Q: How can a binder grip a run of beta strands that mixes exposed backbone, greasy side chains and charged groups? That is the problem posed by this site on a MoaF-like domain-containing protein from Brevibacillus.

The target sequence is MHPDFQYVQYSHPLPIYAGRTFRYDYDDGNVFIIHFFDATHRHDEGIAGPHKGFNGYYTFNYVEIDPCVYFMYWLEEVYTVSQVADFNRMLVYTHYTYDEQGVRKSLFHSGTITELY

The starting nanobody is QVQLVESGGGLVQAGGSLRLSCAASGRTSDLGAVGWFRQAQGKEREFVATITRITGFTYYTNSVKGRFTISRDDATNTVYLQMNSLKPEDTAIYYCAALRYRSGYYVNTEDSYDYWGQGTQVTVSS

Modelled complex:
Amino acid sequence: MHPDFQYVQYSHPLPIYAGRTFRYDYDDGNVFIIHFFDATHRHDEGIAGPHKGFNGYYTFNYVEIDPCVYFMYWLEEVYTVSQVADFNRMLVYTHYTYDEQGVRKSLFHSGTITELY
Amino acid sequence: QVQLVESGGGLVQAGGSLRLSCAASGRTSDLGAVGWFRQAQGKEREFVATITRITGFTYYTNSVKGRFTISRDDATNTVYLQMNSLKPEDTAIYYCAALRYRSGYYVNTEDSYDYWGQGTQVTVSS
Repeated sequence: MHPDFQYVQYSHPLPIYAGRTFRYDYDDGNVFIIHFFDATHRHDEGIAGPHKGFNGYYTFNYVEIDPCVYFMYWLEEVYTVSQVADFNRMLVYTHYTYDEQGVRKSLFHSGTITELY
Repeated sequence: QVQLVESGGGLVQAGGSLRLSCAASGRTSDLGAVGWFRQAQGKEREFVATITRITGFTYYTNSVKGRFTISRDDATNTVYLQMNSLKPEDTAIYYCAALRYRSGYYVNTEDSYDYWGQGTQVTVSS
């Protein structure tokens, strides 16, 4: 799936995650199921941890910062989210910020990626 | 706009089984999840199980996990709750509930649900 010459591709091919589903197991006990509908639309579903039962549908932005490594960022109802998804090493790194009673807070967690089929 | 009709409740002995059905009608195309809550006499209504439309992922409260199975039939817009190994503490009015898609919600929180059925009684005798 990882081509030797991705630079011979003209135009913007779909990122490798498009149309695929993944499980993110975070180091804080959160587990999410992420379905990517296409390059910029996702469904995030919390199945364990403090966010168990969460379901969100987001339009997100991305930059491919290395082959199969994506910097993703988007807004949620409460959170501003920045995320690196490394589909070579199957690792995810997520930073998010929010306001709590007028105080800006920052959280980070990281975890592993498993593809679901 | 959406109507939910439960069926399948009744009286059953401990260790027995029942299957509840929830038929959804009306504008069902934008529902994000359909699930079940229950209310025992003198208690608050509590989450039991939900199935999400996009992934089909299932959520269960801990006390029913391994005993109850939620499933759906998209052709008939019907969600089922198969309840096995029933215990007297499962006695309650069981409500079907549905929620509409939106930017963020929790499927295990009563306040997320927009539509409710009238409820069906499940009684488990010892």

A: It has to match each patch in shape and polarity. All the structures and binding changes here are computed, with none measured. Numbering runs sequentially along each chain, without an antibody scheme, and every substitution is in the binder.

Q: In CDR2, Phe57 lies against target Glu45 and Ile47. Is Phe57→Tyr predicted to hurt binding?

A: No, it helps, and this candidate becomes the parent sequence. Tyrosine keeps Ile47, while binder Thr55 takes over packing against Glu45, and binder Tyr105 stops packing on target Tyr57. The added hydroxyl shows no hydrogen bond, so the gain has no obvious explanation.

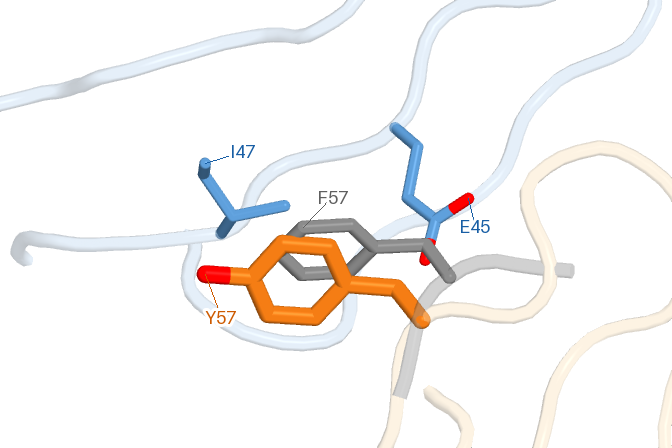
Phe57→Tyr beside target Glu45 and Ile47, with the old side chain gray, the new one orange and target residues blue. In every panel, a dashed line is a polar contact in that particular model; only those that persist from model to model count as bonds in the text.

Q: Nearby Tyr59 hydrogen-bonds to target Glu45 and rests against Glu45, Lys52 and Gly53. Is binding lost with Tyr59→Leu?

A: Yes, predicted binding falls sharply, and no reliable pose emerges. Leucine lacks both the flat ring and the hydroxyl, and either could matter. The parent stays.

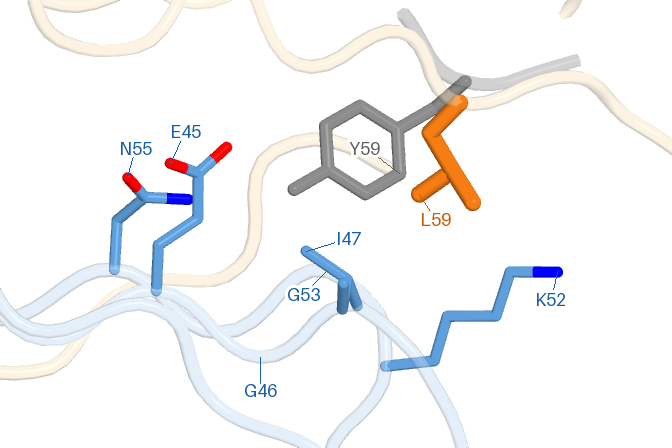
Tyr59→Leu with target Glu45, Gly46, Ile47, Lys52, Gly53 and Asn55.

Q: Ser103 in CDR3 only brushes target Tyr57, Tyr58 and Glu77. Does Ser103→Glu leave the target bound more firmly?

A: No, about as firmly in the model, so serine stays. Glutamate pairs backbones with target Tyr57, hydrogen-bonds with Tyr58 and the Glu77 backbone, and packs against Tyr58 and Glu76. Bringing an acid near other acids may offset those contacts.

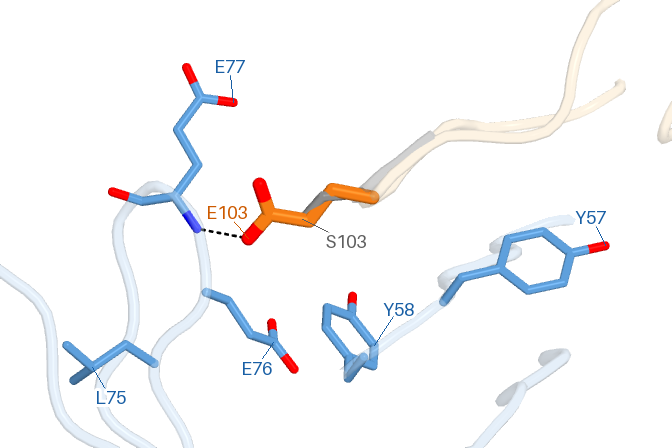
Ser103→Glu with target Tyr57, Tyr58, Leu75, Glu76 and Glu77.

Q: Val107 in CDR3 sits on target Gly53, and their backbones hydrogen-bond. After Val107→Gln, is binding more or less avid?

A: Much less avid, the prediction suggests, with no dependable pose. Compact, branched valine favors strand geometry and probably fits over glycine better than a long polar side chain does. Valine stays.

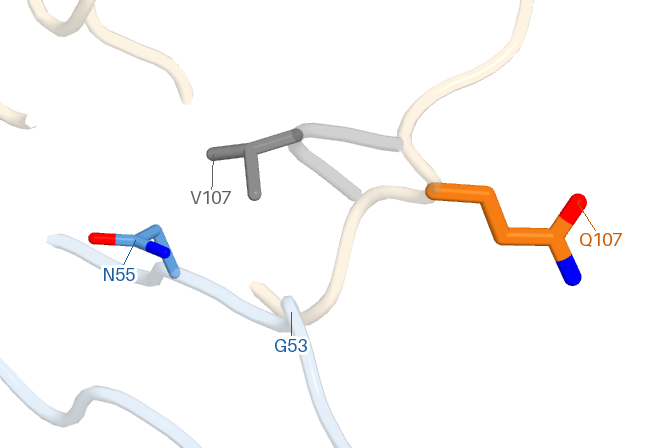
Val107→Gln overlaid on the parent's pose, with target Gly53 and Asn55.

Q: Gly104 in CDR3 grazes target Phe54, Asn55, Gly56, Tyr58 and Glu77. Does pairing Gly104→Val with Val107→Gln hurt?

A: Yes, predicted binding suffers greatly, again without a trustworthy pose, and neither is kept. Glutamine is already damaging alone, so valine's own effect at 104 is unknown.

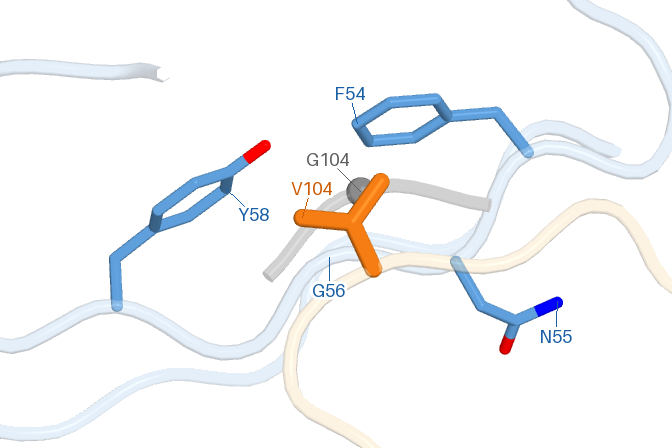
Gly104→Val with target Phe54, Asn55, Gly56 and Tyr58.

Q: Tyr101 in CDR3 has no consistent target contact in the parent. Is binding lost with Tyr101→Leu?

A: No, the model shows a gain, and leucine is carried forward. It makes no persistent contact either, but binder Gly104 now pairs backbones with target Asn55. The smaller side chain may let the loop settle against the strand.

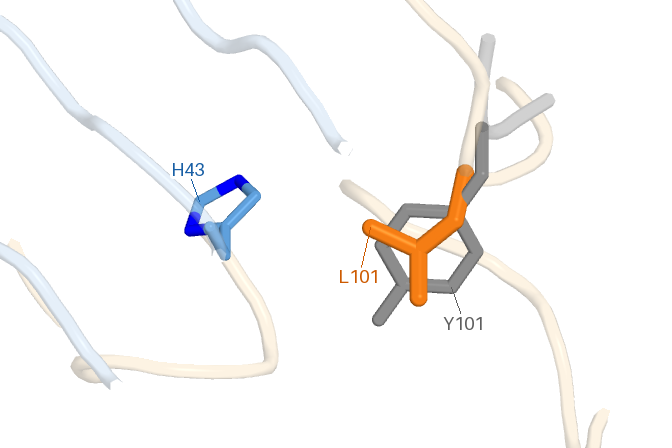
Tyr101→Leu with target His43.

Q: Tyr105 in CDR3 packs against target Asn55 and shares a backbone hydrogen bond with it. Does Tyr105→Asp give a firmer hold?

A: No, the computed hold is about the same, and the parent stands. Aspartate keeps that bond, though the packing and binder Gly104's bond to Asn55 disappear. The main chain seems to matter more here than the ring.

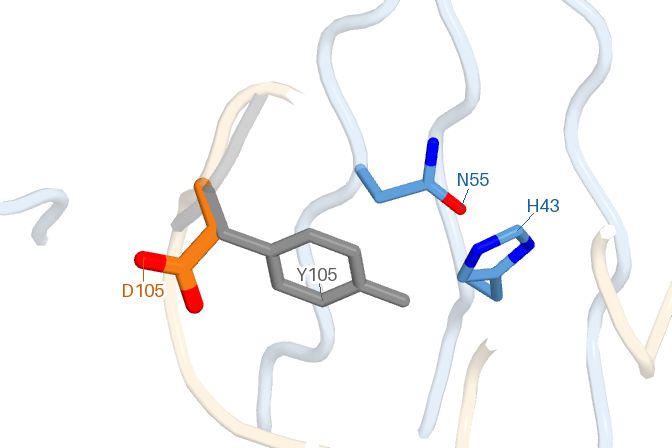
Tyr105→Asp with target His43 and Asn55.

Q: Arg102 in CDR3 skims target Asn55, Gly56 and Tyr57. After Arg102→Met, is binding more or less avid?

A: Apparently neither; predicted binding looks unchanged, so methionine is not adopted. It adds a backbone hydrogen bond with target Tyr57, to no net benefit. Arginine's charge seems dispensable.

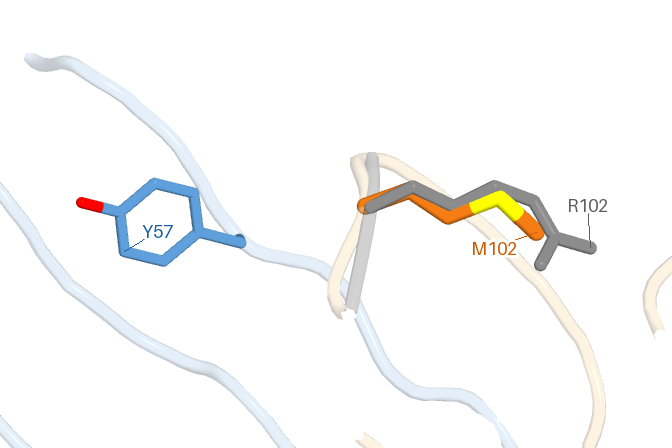
Arg102→Met with target Tyr57.

Q: The binder's Tyr57 leans on target Ile47. Does Tyr57→Trp hurt?

A: Yes, modelled binding suffers badly, and tyrosine stays. Tryptophan reaches target Ile33 as well as Ile47, but binder Gly104 loses its backbone hydrogen bond to target Glu77. The larger ring may shift the whole binder.

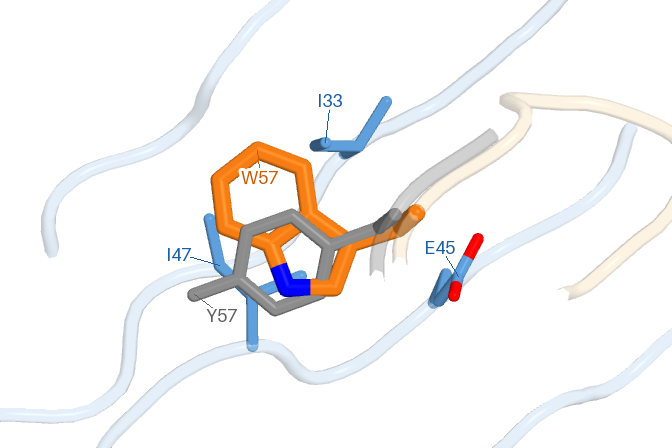
Tyr57→Trp with target Ile33, Glu45 and Ile47.

Q: Tyr59 now hydrogen-bonds to the target Gly46 backbone, besides its contacts with Glu45, Lys52 and Gly53. Is binding lost with Tyr59→Glu?

A: Yes, it declines steeply in the prediction, leaving no credible pose. Losing the ring is probably costly, and a negative charge beside target Glu45 may add repulsion. The parent is unchanged.

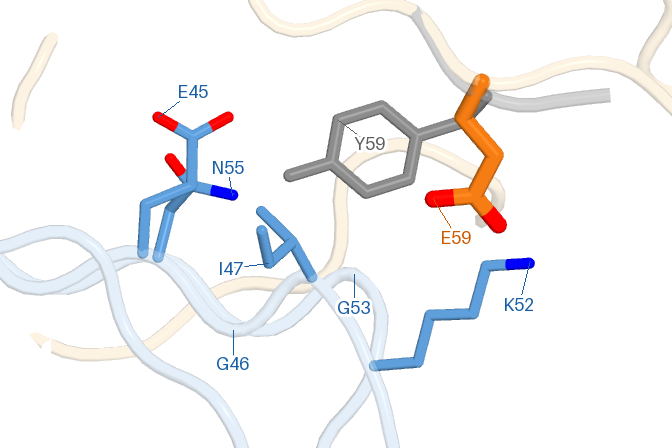
Tyr59→Glu with target Glu45, Gly46, Ile47, Lys52, Gly53 and Asn55.

Q: Arg102 still skims the target strand, and Tyr105 still rests on target Asn55. Do Arg102→Gly and Tyr105→Arg together bind more firmly?

A: Yes, more firmly by prediction, and both join the parent. Gly102 pairs backbones with target Tyr57, and Arg105 keeps the backbone bond to Asn55 without the packing. Binder Ser103 settles against target Glu77, while Gly104 loses its Asn55 bond. Flexibility or the relocated charge might help, but neither substitution can be credited alone.

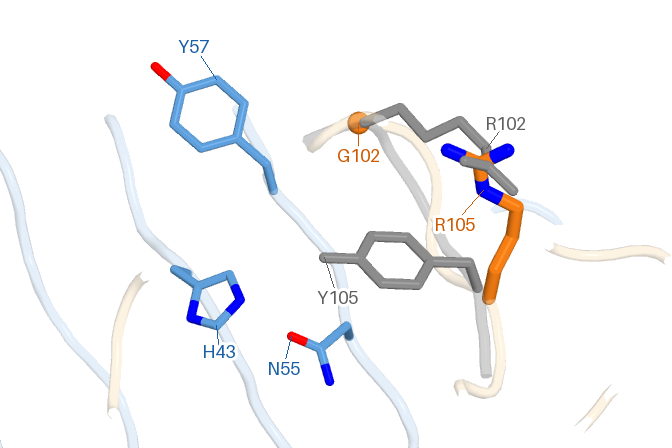
Arg102→Gly and Tyr105→Arg with target His43, Asn55 and Tyr57.

Q: Thr52 in CDR2 touches and hydrogen-bonds to target Glu45. After Thr52→Gln, is binding more or less avid?

A: Far less avid, as modelled, so threonine remains. Glutamine still touches Glu45 but reaches over to pack and hydrogen-bond with target Asn55, and binder Tyr59 stops packing on Glu45. A short hydroxyl side chain seems to suit that carboxylate better.

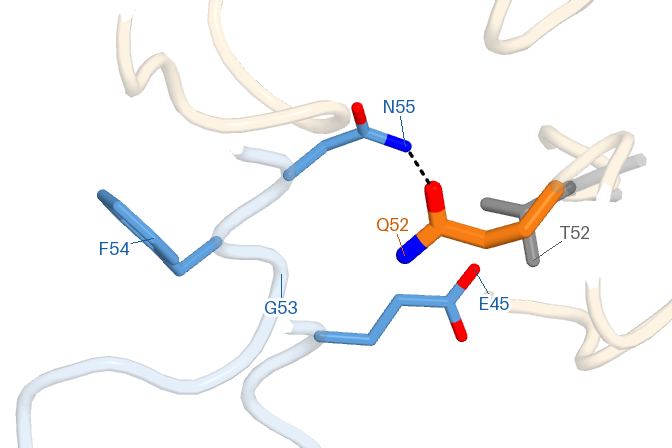
Thr52→Gln with target Glu45, Gly53, Phe54 and Asn55.

Q: Gly32 in CDR1 has no lasting contact with the target. Does Gly32→Asp hurt?

A: No, it is predicted to help, and it is carried forward. Aspartate packs against target His43 and hydrogen-bonds to it, plausibly supplying a polar partner that glycine cannot offer.

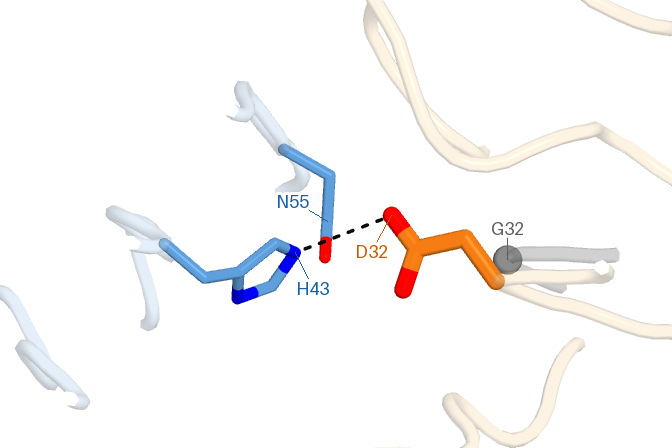
Gly32→Asp with target His43 and Asn55.

Q: Thr109 in CDR3 also lacks a regular target contact. Is binding lost with Thr109→Asp?

A: No, computed binding is preserved. Aspartate finds no partner either, which likely explains the indifference. The parent keeps threonine.

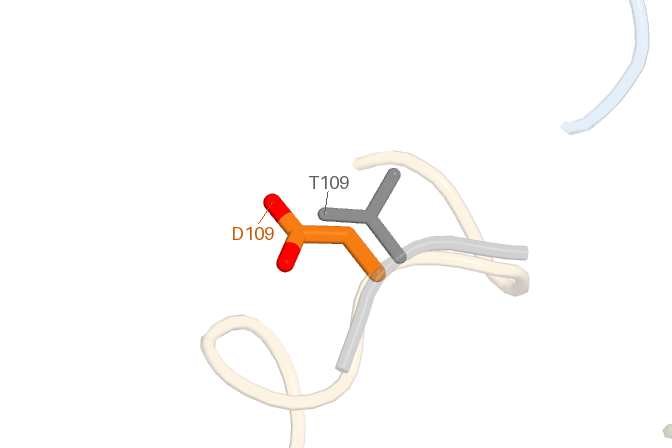
Thr109→Asp, with no target residue near enough to draw.

Q: Tyr59 still engages target Glu45, Gly46, Lys52 and Gly53. Does Tyr59→Asn give a firmer hold?

A: No, a weaker one is predicted, though the drop is smaller than with leucine or glutamate. Asparagine merely grazes Lys52. Polarity without tyrosine's reach and ring appears insufficient, so tyrosine stays.

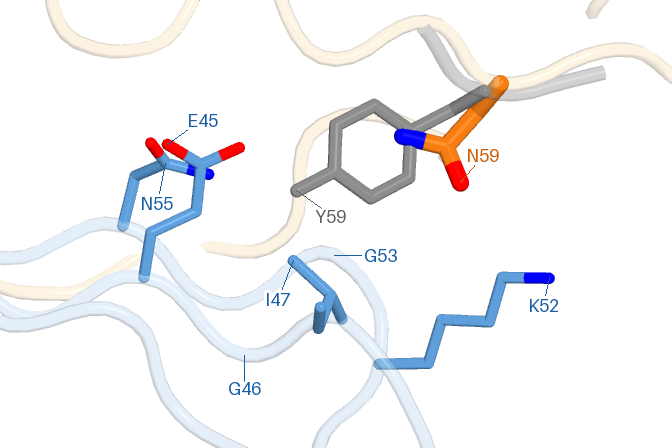
Tyr59→Asn with target Glu45, Gly46, Ile47, Lys52, Gly53 and Asn55.

Q: Arg53 in CDR2 makes no stable target contact. After Arg53→Leu, is binding more or less avid?

A: Neither, by prediction, and arginine stays. Leucine likewise stays off the target. Binder Asp32 gains packing on target Asn55, and Gly104 a backbone hydrogen bond to target Tyr58, without an overall benefit.

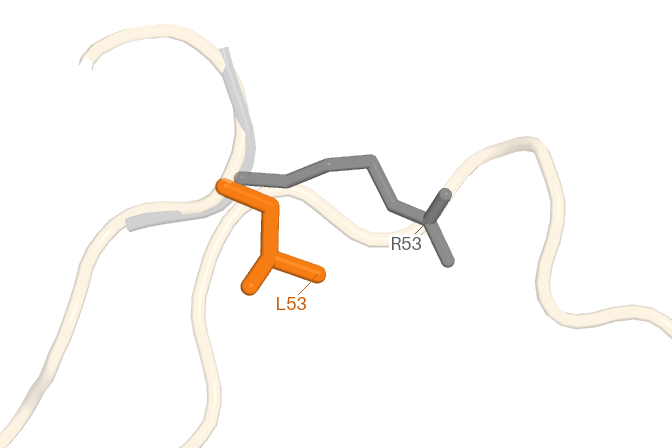
Arg53→Leu, with no target residue near enough to draw.

Q: Which design comes out best?

A: The one carrying Gly32→Asp, Phe57→Tyr, Tyr101→Leu, Arg102→Gly and Tyr105→Arg. It is predicted to bind far better than the starting nanobody, with a confidently modelled interface.

Its sequence is QVQLVESGGGLVQAGGSLRLSCAASGRTSDLDAVGWFRQAQGKEREFVATITRITGYTYYTNSVKGRFTISRDDATNTVYLQMNSLKPEDTAIYYCAALRLGSGRYVNTEDSYDYWGQGTQVTVSS

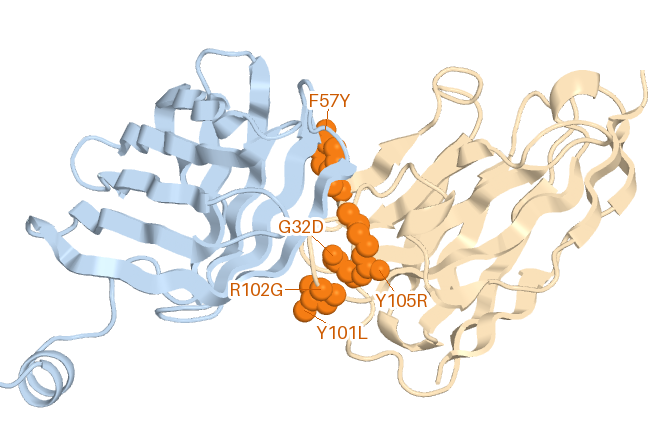
The final complex, with the target pale blue, the binder pale orange and side chains that differ from the start as orange spheres.

Q: What does this target want from a binder?

A: The predictions favor surrounding target Glu45 with hydroxyls, from binder Thr52, Thr55 and Tyr59. Beside them, binder Tyr57 covers target Ile47, Ile54 lies against target His35, Phe37 and His43, and Asp32 gives His43 a hydrogen-bond partner.

They also favor a CDR3 that pairs with the target's backbone, through Gly102 to target Tyr57, Arg105 to Asn55 and compact Val107 to Gly53. Side chains at 102 and 105 have some latitude. Binder Leu101 packs on target Tyr57 in the final model, Ser103 and Gly104 hydrogen-bond to target Glu77, and Tyr106 engages target His51, Gly53 and Phe54.

The modelled results argue against replacing binder Tyr59, enlarging position 57 to tryptophan, or putting glutamine at 52 or 107. They also caution against chasing extra contacts, which often bring no predicted gain.